The target is the bacterial putative ribosomal N-acetyltransferase YdaF.

Target sequence: MQDLSAQAKLVKPQPKLNTGRCILRLPEPGEAKAVVEYYSRNRDHLSGSGPAWPDDFLTEAYWVKRLTENLEEFEHDKSVHFFIYERNSDSGMVIGSASLTNIIKGAFHAGILGYGIDKEREGRSMMKEALQSVITYGFSALNLHRIMANYQPANERSGWLLRSLGFTVEGYARDYLLIDGKFKDHVLTSIVNPNWTAR

Starting minibinder: MSIRLSGLDKDEEVYVLIKAKDGRVYLGLKEEGIVRFVLPEPEELEDEDVENFIELSNIDLEEALEIYERAVALSQ

Co-folded model of the target and the binder:
Amino acid sequence: MQDLSAQAKLVKPQPKLNTGRCILRLPEPGEAKAVVEYYSRNRDHLSGSGPAWPDDFLTEAYWVKRLTENLEEFEHDKSVHFFIYERNSDSGMVIGSASLTNIIKGAFHAGILGYGIDKEREGRSMMKEALQSVITYGFSALNLHRIMANYQPANERSGWLLRSLGFTVEGYARDYLLIDGKFKDHVLTSIVNPNWTAR
Amino acid sequence: MSIRLSGLDKDEEVYVLIKAKDGRVYLGLKEEGIVRFVLPEPEELEDEDVENFIELSNIDLEEALEIYERAVALSQ
């Protein structure tokens, strides 16, 4: 039973990553509206490139629940679901997302990187800037040994982005994810922490 | 020494991992929007010299130092 540590940490700050143009943090459930607006604004851009969204995905009720779950997963070391905000903006507008999921320690000591950004902000190296900070967080704060990122072969933008961040192709997964009604192959990549220690 | 970093202002006391544009890494403690340096003490560092920074979750000094050491290793 470890709820005593949670009580001692009531009102705990979440990690916040600050870059030249971005703030990355875990929104509270009360911020669901901004998240819904992000996905609504980017529906055509995002909905067809990954696994299908549930029918209620573009509702505040769904995101109140999902953001609550994201905070719980963070507290239990299972994932970190950052959303991206523009630095020095007072709008509270979400412009992207970046996550480390499927975090498993022990002999594996790794997680999976996922990300997306506002359509109008593509091509400006903003995602690269944000993900560099996520990788630093993953290797330093979470002490991960490796971070995996997988993309569909046709997604050349992700391929270039991941290579620019230092990811190396390590394989090819057939029928890796169900996307747009069909299982899609993915290129498998990873970046390894050269200075990982068991501490 | 201390530095004021632009970003969201919170009342919580948190450790901050700072990366300067020249590649140097620092650990600080944020209080009331001002960061007091823990390691190393910079001779001169202004907000515009900072590339990025990470406000860490609720951790103690020992954890913060471990995170700092890992971040320094990454910058080499």
């Amino acid at each position: 039973m470890q709820d005593l540590s949670a009580q001692a940490k009531l009102v705990k700050p979440q990690p916040k990553l600050n870059t030249g143009r971005c703030i990355l943090r875990l929104p509270e459930p009360g911020e669901a509206k901004a998240v819904v607006e992000y996905y609504s604004r980017n529906r055509d851009h995002l909905s067809g490139s990954g696994p299908a969204w549930p029918d209620d995905f573009l509702t505040e009720a769904y995101w109140v629940k999902r953001l609550t779950e994201n905070l719980e997963e963070f507290e239990h070391d299972k994932s970190v679901h950052f959303f991206i905000y523009e630095r020095n903006s007072d709008s509270g507008m979400v412009i992207g997302s970046a996550s480390l999921t499927n975090i498993i320690k022990g002999a594996f000591h790794a997680g999976i990187l996922g990300y997306g950004i506002d359509k109008e902000r593509e091509g400006r190296s903003m995602m690269k800037e944000a993900l560099q900070s996520v990788i630093t967080y993953g290797f330093s704060a979470l002490n991960l040994h490796r971070i995996m990122a997988n993309y569909q072969p046709a997604n050349e933008r992700s391929g270039w982005l991941l290579r620019s961040l230092g990811f190396t192709v390590e394989g090819y997964a057939r029928d890796y994810l169900l996307i747009d009604g069909k299982f899609k192959d993915h290129v498998l990549t990873s970046i390894v922490n050269p200075n990982w220690t068991a501490r | 020494m201390s530095i004021r970093l632009s970003g969201l202002d919170k009342d919580e006391e948190v450790y901050v991992l700072i990366k300067a544009k020249d590649g140097r890494v620092y650990l600080g403690l944020k209080e009331e929007g001002i960061v007091r340096f823990v390691l190393p003490e910079p001779e001169e560092l202004e907000d515009e010299d900072v590339e990025n920074f990470i406000e860490l979750s609720n951790i103690d000094l020992e954890e913060a130092l471990e995170i700092y050491e890992r971040a320094v290793a990454l910058s080499q």

All structures and effects described here are a model's predictions, plausible but not checked by experiment.

The first trial changes binder Leu17Asn, replacing a strand residue that only grazes target Thr136 and Ser140. This is predicted to weaken binding greatly, and no reliable bound arrangement emerges. So little contact hardly explains the loss; perhaps the leucine supports the binder's own fold in a way a polar amide cannot.

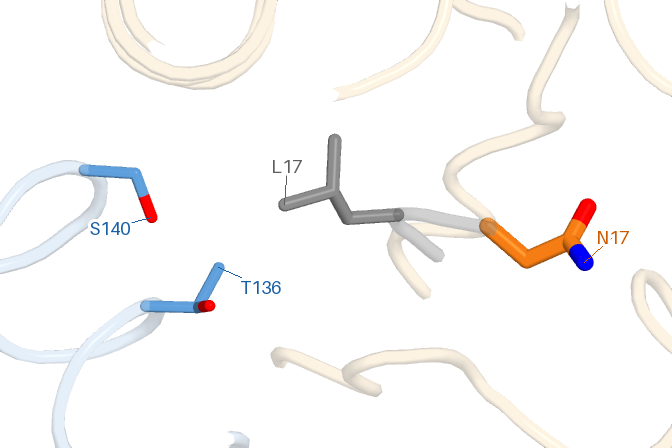
Leu17Asn near target Thr136 and Ser140, with the old side chain gray, the new one orange and target residues blue. Throughout, dashed lines are the polar contacts of just the one model drawn; the text counts only contacts that most of the models share.

Next come Phe53Leu and Ile67Tyr together. Binder Phe53, on a strand, lies against target Asn18 and hydrogen-bonds to it through the backbone, while the helix residue Ile67 rests on target Ser140 and Ala141. The pair is computed to be very unfavorable. Leu53 keeps the backbone pairing but loses another hydrogen bond to Asn18, and Tyr67 reaches only Ala141, though binder Asp47 gains a salt bridge to target Arg87. Tyrosine may be too bulky here, but either change could be responsible.

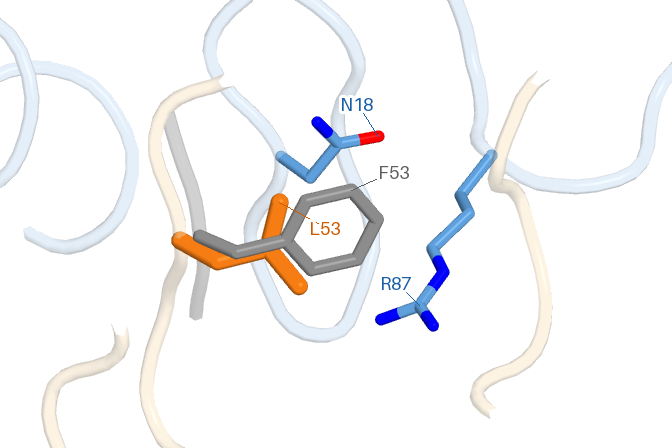
Phe53Leu with target Asn18 and Arg87.

Trial 3 combines Ser6Asp and Arg70Leu. The loop residue Ser6 hydrogen-bonds through its backbone to target Arg87; Arg70, on the helix, lies against target Ser140 and Asn143, hydrogen-bonding to the backbone of the former and to the latter. The result is a large predicted loss. Asp6 keeps its bond, whereas Leu70 touches Ser140, Asn143 and Arg199 without bonding to any. The missing polar contacts are the likelier cause.

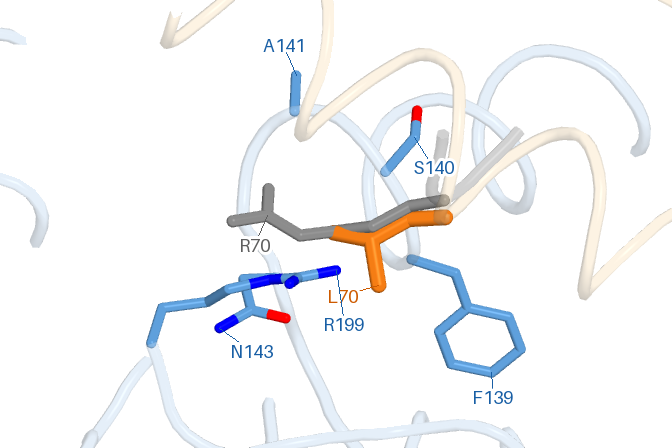
Arg70Leu among target Phe139, Ser140, Ala141, Asn143 and Arg199.

Glu69Lys reverses the charge of a binder helix residue that just brushes target Arg199. It is predicted to be tolerated, and the baseline, the best design so far, stays as it is. Lys69 has no lasting target contact, which suggests that charge matters little here.

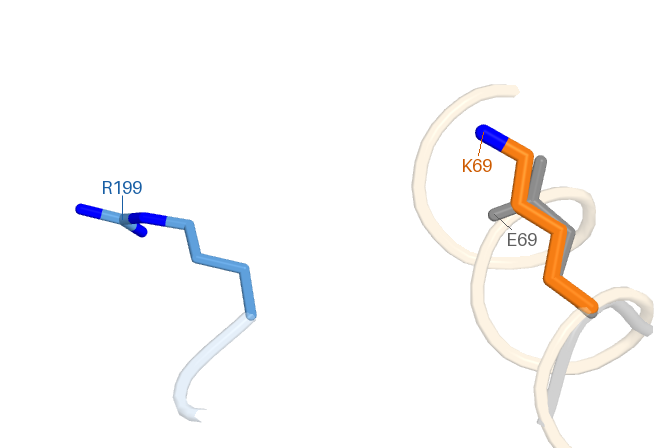
Glu69Lys near target Arg199.

Glu55Tyr alters a binder strand residue that pairs backbones with target Lys16, lies along it, forms a salt bridge with it and hydrogen-bonds to target Asn18. The change is predicted to be severely damaging. Tyr55 retains the pairing and packing, but neither the salt bridge nor the Asn18 bond. Binder Phe53 also loses a bond to Asn18, while Ser57 gains one to the backbone of target Pro13. A neutral ring apparently cannot replace a carboxylate serving two polar neighbors.

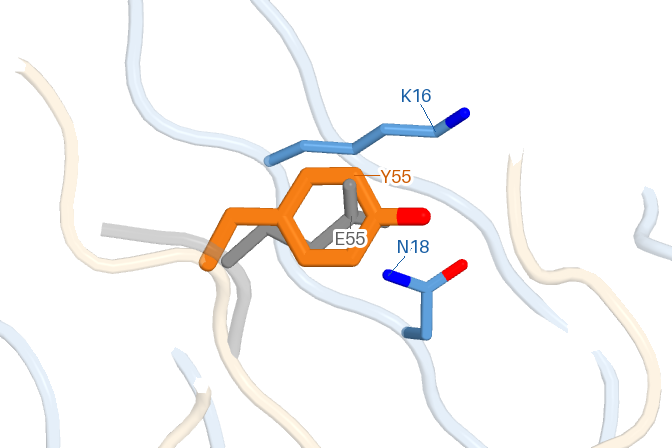
Glu55Tyr beside target Lys16 and Asn18.

In trial 6, Asn52Ser shortens a binder strand residue that sits against target Thr19. This is predicted to strengthen binding, and Ser52 enters the baseline. The serine only skims target Asn18 and Thr19, so no added contact explains the gain. A smaller side chain may let the adjoining strands settle together more easily.

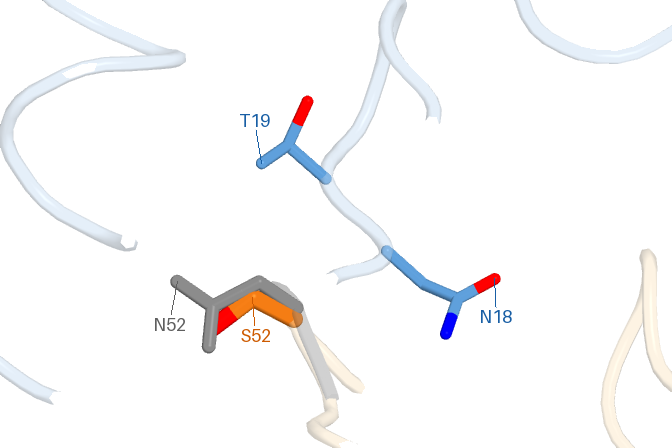
Asn52Ser next to target Asn18 and Thr19.

Leu17Met follows, where the binder's leucine now makes only glancing contact with target Ser140. The computed effect is unfavorable. Met17 lightly touches target Thr136 and Ser140, so the interface offers little explanation. Together with the asparagine result, this suggests that both leucine's hydrophobicity and its branched shape count, perhaps within the binder itself.

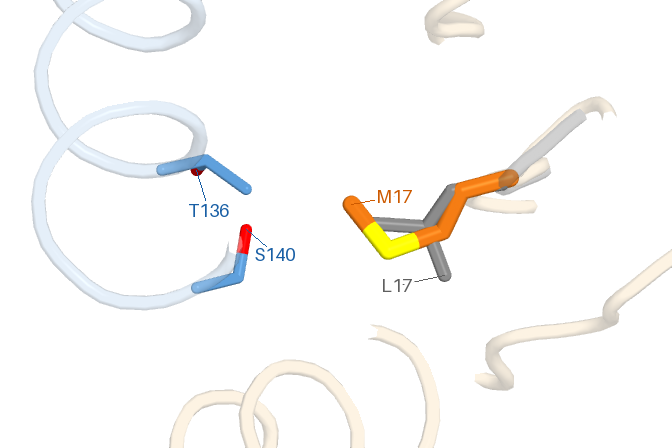
Leu17Met near target Thr136 and Ser140.

Trial 8 makes two helix changes, Glu63Arg and Arg70Phe. Binder Glu63 has no stable target contact; Arg70 lies against target Ser140 and Asn143 and bonds to the Ser140 backbone, but is close to the like charge of target Arg199. Predicted binding weakens sharply. Arg63 bonds to the backbone of target Ala141, binder Ile59 meets target Pro13, and Phe70 lies against Ser140, Asn143 and Arg199. Removing the repulsion may not repay the lost hydrogen bond, although Arg63 could also be at fault.

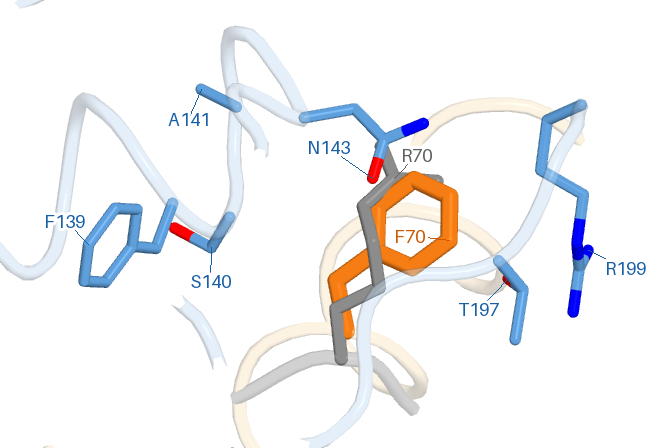
Arg70Phe with target Phe139, Ser140, Asn143 and Arg199.

Asn58Thr and Ser75Leu are then tried together. Binder Asn58, in a loop, rests against target Pro13, and Ser75, on the helix, has no persistent target contact. The pair is predicted to be advantageous, and both join the baseline. Thr58 gives up the Pro13 contact, Leu75 grazes target Thr136, and binder Leu74 now settles against Thr136 too. Better hydrophobic coverage of that threonine is a plausible reason, but neither change is tested alone.

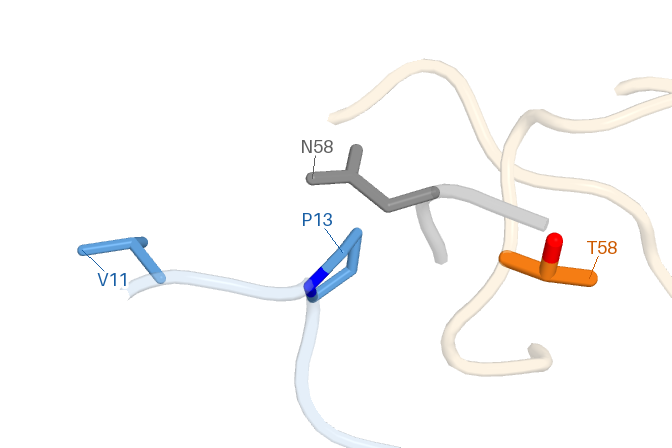
Asn58Thr near target Val11 and Pro13.

Trial 10 pairs Leu56Asn with Leu75Met. The binder's loop residue Leu56 lightly touches target Pro13, Gln14, Pro15 and Ala141, while Leu75 brushes target Thr136. This is computed to be strongly unfavorable. Asn56 keeps only a faint contact with Gln14, and Met75 has no steady partner. Binder Ile54 also loses Thr136, and Glu55 its bond to target Asn18. One or both leucines may hold the neighboring strand in position.

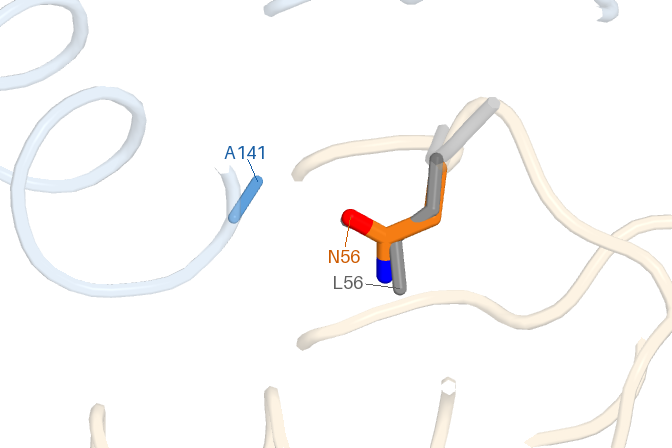
Leu56Asn near target Ala141.

With Ser52Arg and Ala73Val, two small binder residues grow. Ser52 skims target Asn18 and Thr19, and Ala73, on the helix, touches target Asn195 and bonds to it through the backbone. A large predicted loss follows. Arg52 finds no stable contact, and Val73 touches Asn195 without the bond. Binder Asp9 loses a salt bridge to target Lys16, and Phe53 and Glu55 each lose a bond to Asn18. Extra bulk at either site may displace the binder.

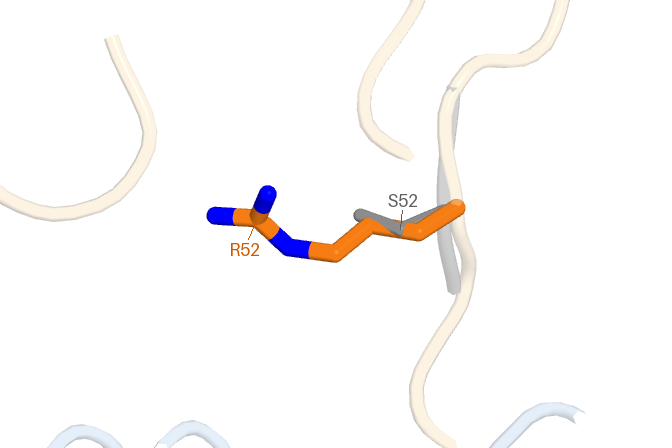
Ser52Arg, with the old binder laid onto the new pose and no target residue close enough to be drawn.

Ile67Phe puts a ring where the binder's isoleucine meets target Ser140 and Ala141. It is predicted to weaken binding. Phe67 touches the same residues, but the backbones of binder Gly7 and Phe53 lose bonds to target Lys16 and Asn18, respectively. The ring may be too large to sit here without shifting the binder, as suspected for tyrosine.

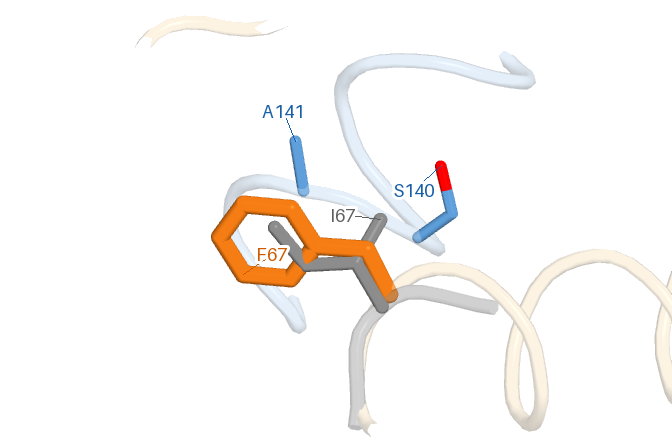
Ile67Phe against target Ser140 and Ala141.

Ile67Val instead trims that same side chain over target Ser140 and Ala141. Predicted binding is essentially unchanged, and the baseline keeps isoleucine. Val67 preserves both contacts, so a compact branched residue seems sufficient. Binder Phe53 again loses a bond to Asn18, which suggests that this bond alone does not explain the phenylalanine result.

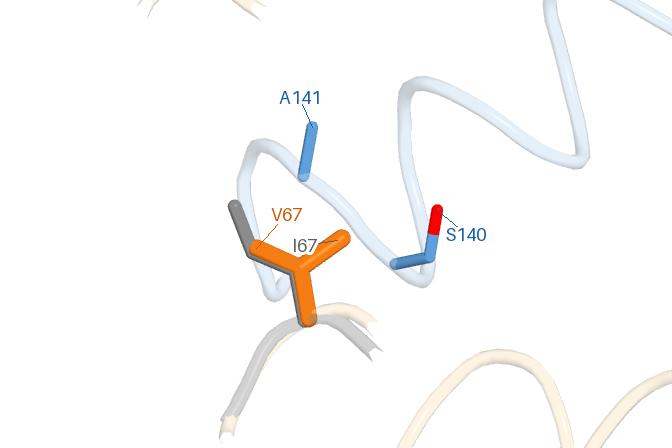
Ile67Val against target Ser140 and Ala141.

In trial 14, Phe53Ala removes the ring from the binder residue that lies against target Asn18 and bonds to it through the backbone. The change is predicted to be damaging. Ala53 keeps the backbone bonds but loses the packing. Binder Glu55 loses its salt bridge to target Lys16 and its bond to Asn18, though Ser6 adds a bond to target Arg87. The ring probably helps keep this polar network aligned.

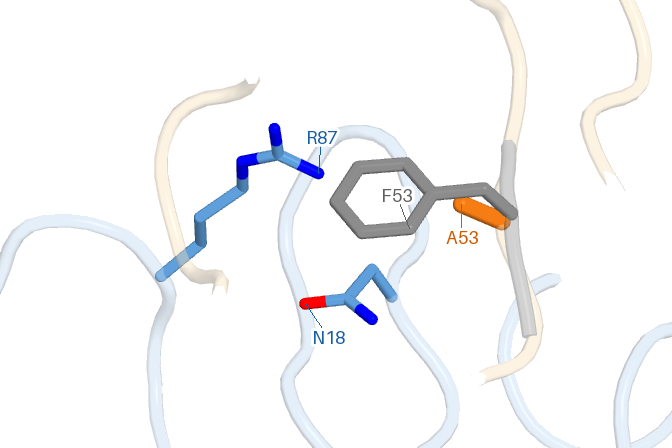
Phe53Ala with target Asn18 and Arg87.

Ser52Ile comes next, together with Arg70Tyr. Binder Ser52 lightly contacts target Asn18 and Thr19, and Arg70 hydrogen-bonds to target Asn143 and the Ser140 backbone. The combination gives a predicted loss. Ile52 leans against target Ser133, while Tyr70 touches Ser140, Asn143 and Arg199 but hydrogen-bonds only to Arg199. That bond may be a poor substitute for arginine's, or position 52 may again be too bulky.

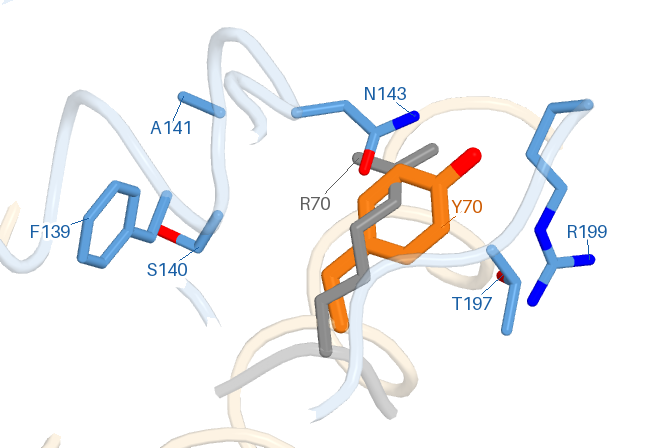
Arg70Tyr with target Ser140, Asn143, Thr197 and Arg199.

Ser6Asp returns in trial 16, with Glu66Val. Binder Ser6 bonds through its backbone to target Arg87, and Glu66, on the helix, forms a salt bridge with target Arg199. The computed effect is about neutral, and neither change is kept. Asp6 maintains the backbone bond, while Val66 merely brushes Arg199. The salt bridge thus looks dispensable, and the apparent tolerance of Asp6 points further toward Arg70Leu as the problem in trial 3.

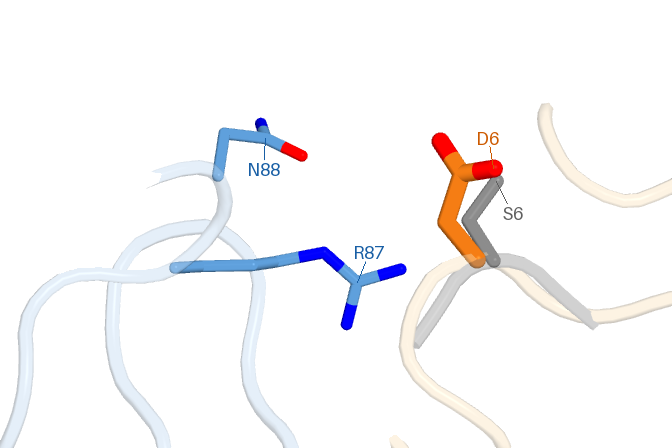
Ser6Asp near target Arg87 and Asn88.

Trial 17 combines Phe53Trp and Glu66Phe, at the binder ring lying against target Asn18 and the salt bridge to target Arg199. Together they are predicted to be tolerated, leaving the baseline in place. Trp53 keeps the Asn18 contacts and also reaches target Arg87, and Phe66 lies against Arg199. Meanwhile, binder Gly7 loses its bond to target Lys16, and Glu55 its salt bridge. The added aromatic contact may offset those losses.

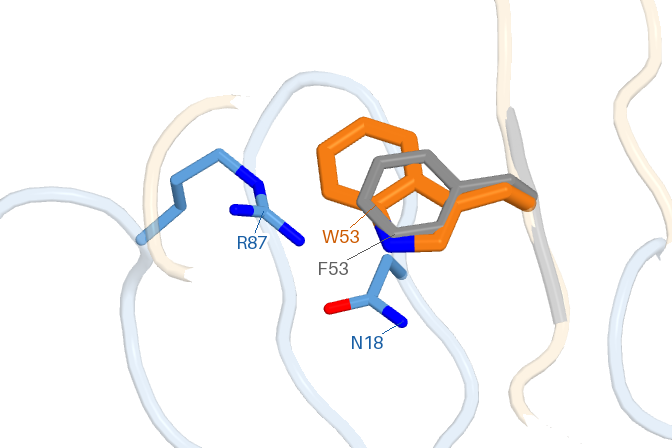
Phe53Trp with target Asn18 and Arg87.

The best design carries Asn52Ser, Asn58Thr and Ser75Leu. It is predicted to bind much more strongly than the starting design, with a confidently modelled interface.

Final sequence: MSIRLSGLDKDEEVYVLIKAKDGRVYLGLKEEGIVRFVLPEPEELEDEDVESFIELSTIDLEEALEIYERAVALLQ

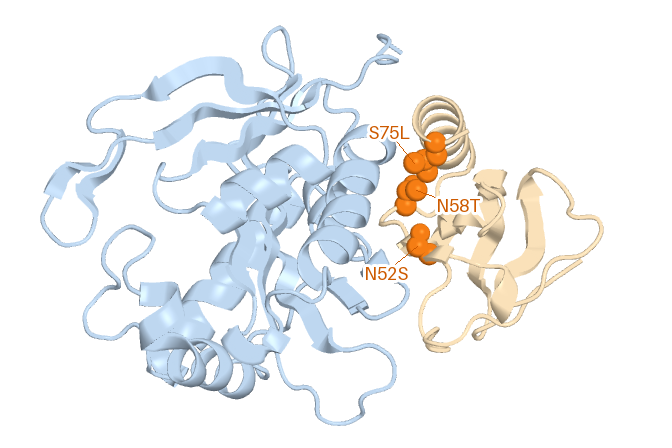
The whole final complex, with the target pale blue, the binder pale orange and side chains that differ from the start as orange spheres.

The predictions favor a binder strand that pairs with target Lys16 and Asn18. That strand does best with a small serine at 52, an aromatic residue at 53 and glutamate at 55, whose bond to Asn18 disappears only in designs with weaker predicted binding. Between them, Ile54, never varied, covers target Leu17, Thr136 and Tyr137.

On the binder helix, the predictions favor isoleucine or valine at 67 over target Ser140 and Ala141, and arginine at 70 to bond with Ser140 and Asn143. Ala73 meets target Asn195, and Leu74 covers Thr136 and Phe139. Leucines at binder positions 17, 56 and 75 appear worth keeping despite their faint contacts, while 6, 66 and 69 look permissive. The changes to avoid are rings at 55 or 67, alanine at 53 and replacement of Leu17. Bulk at 52 and loss of Arg70 also look risky, though that evidence comes only from paired changes.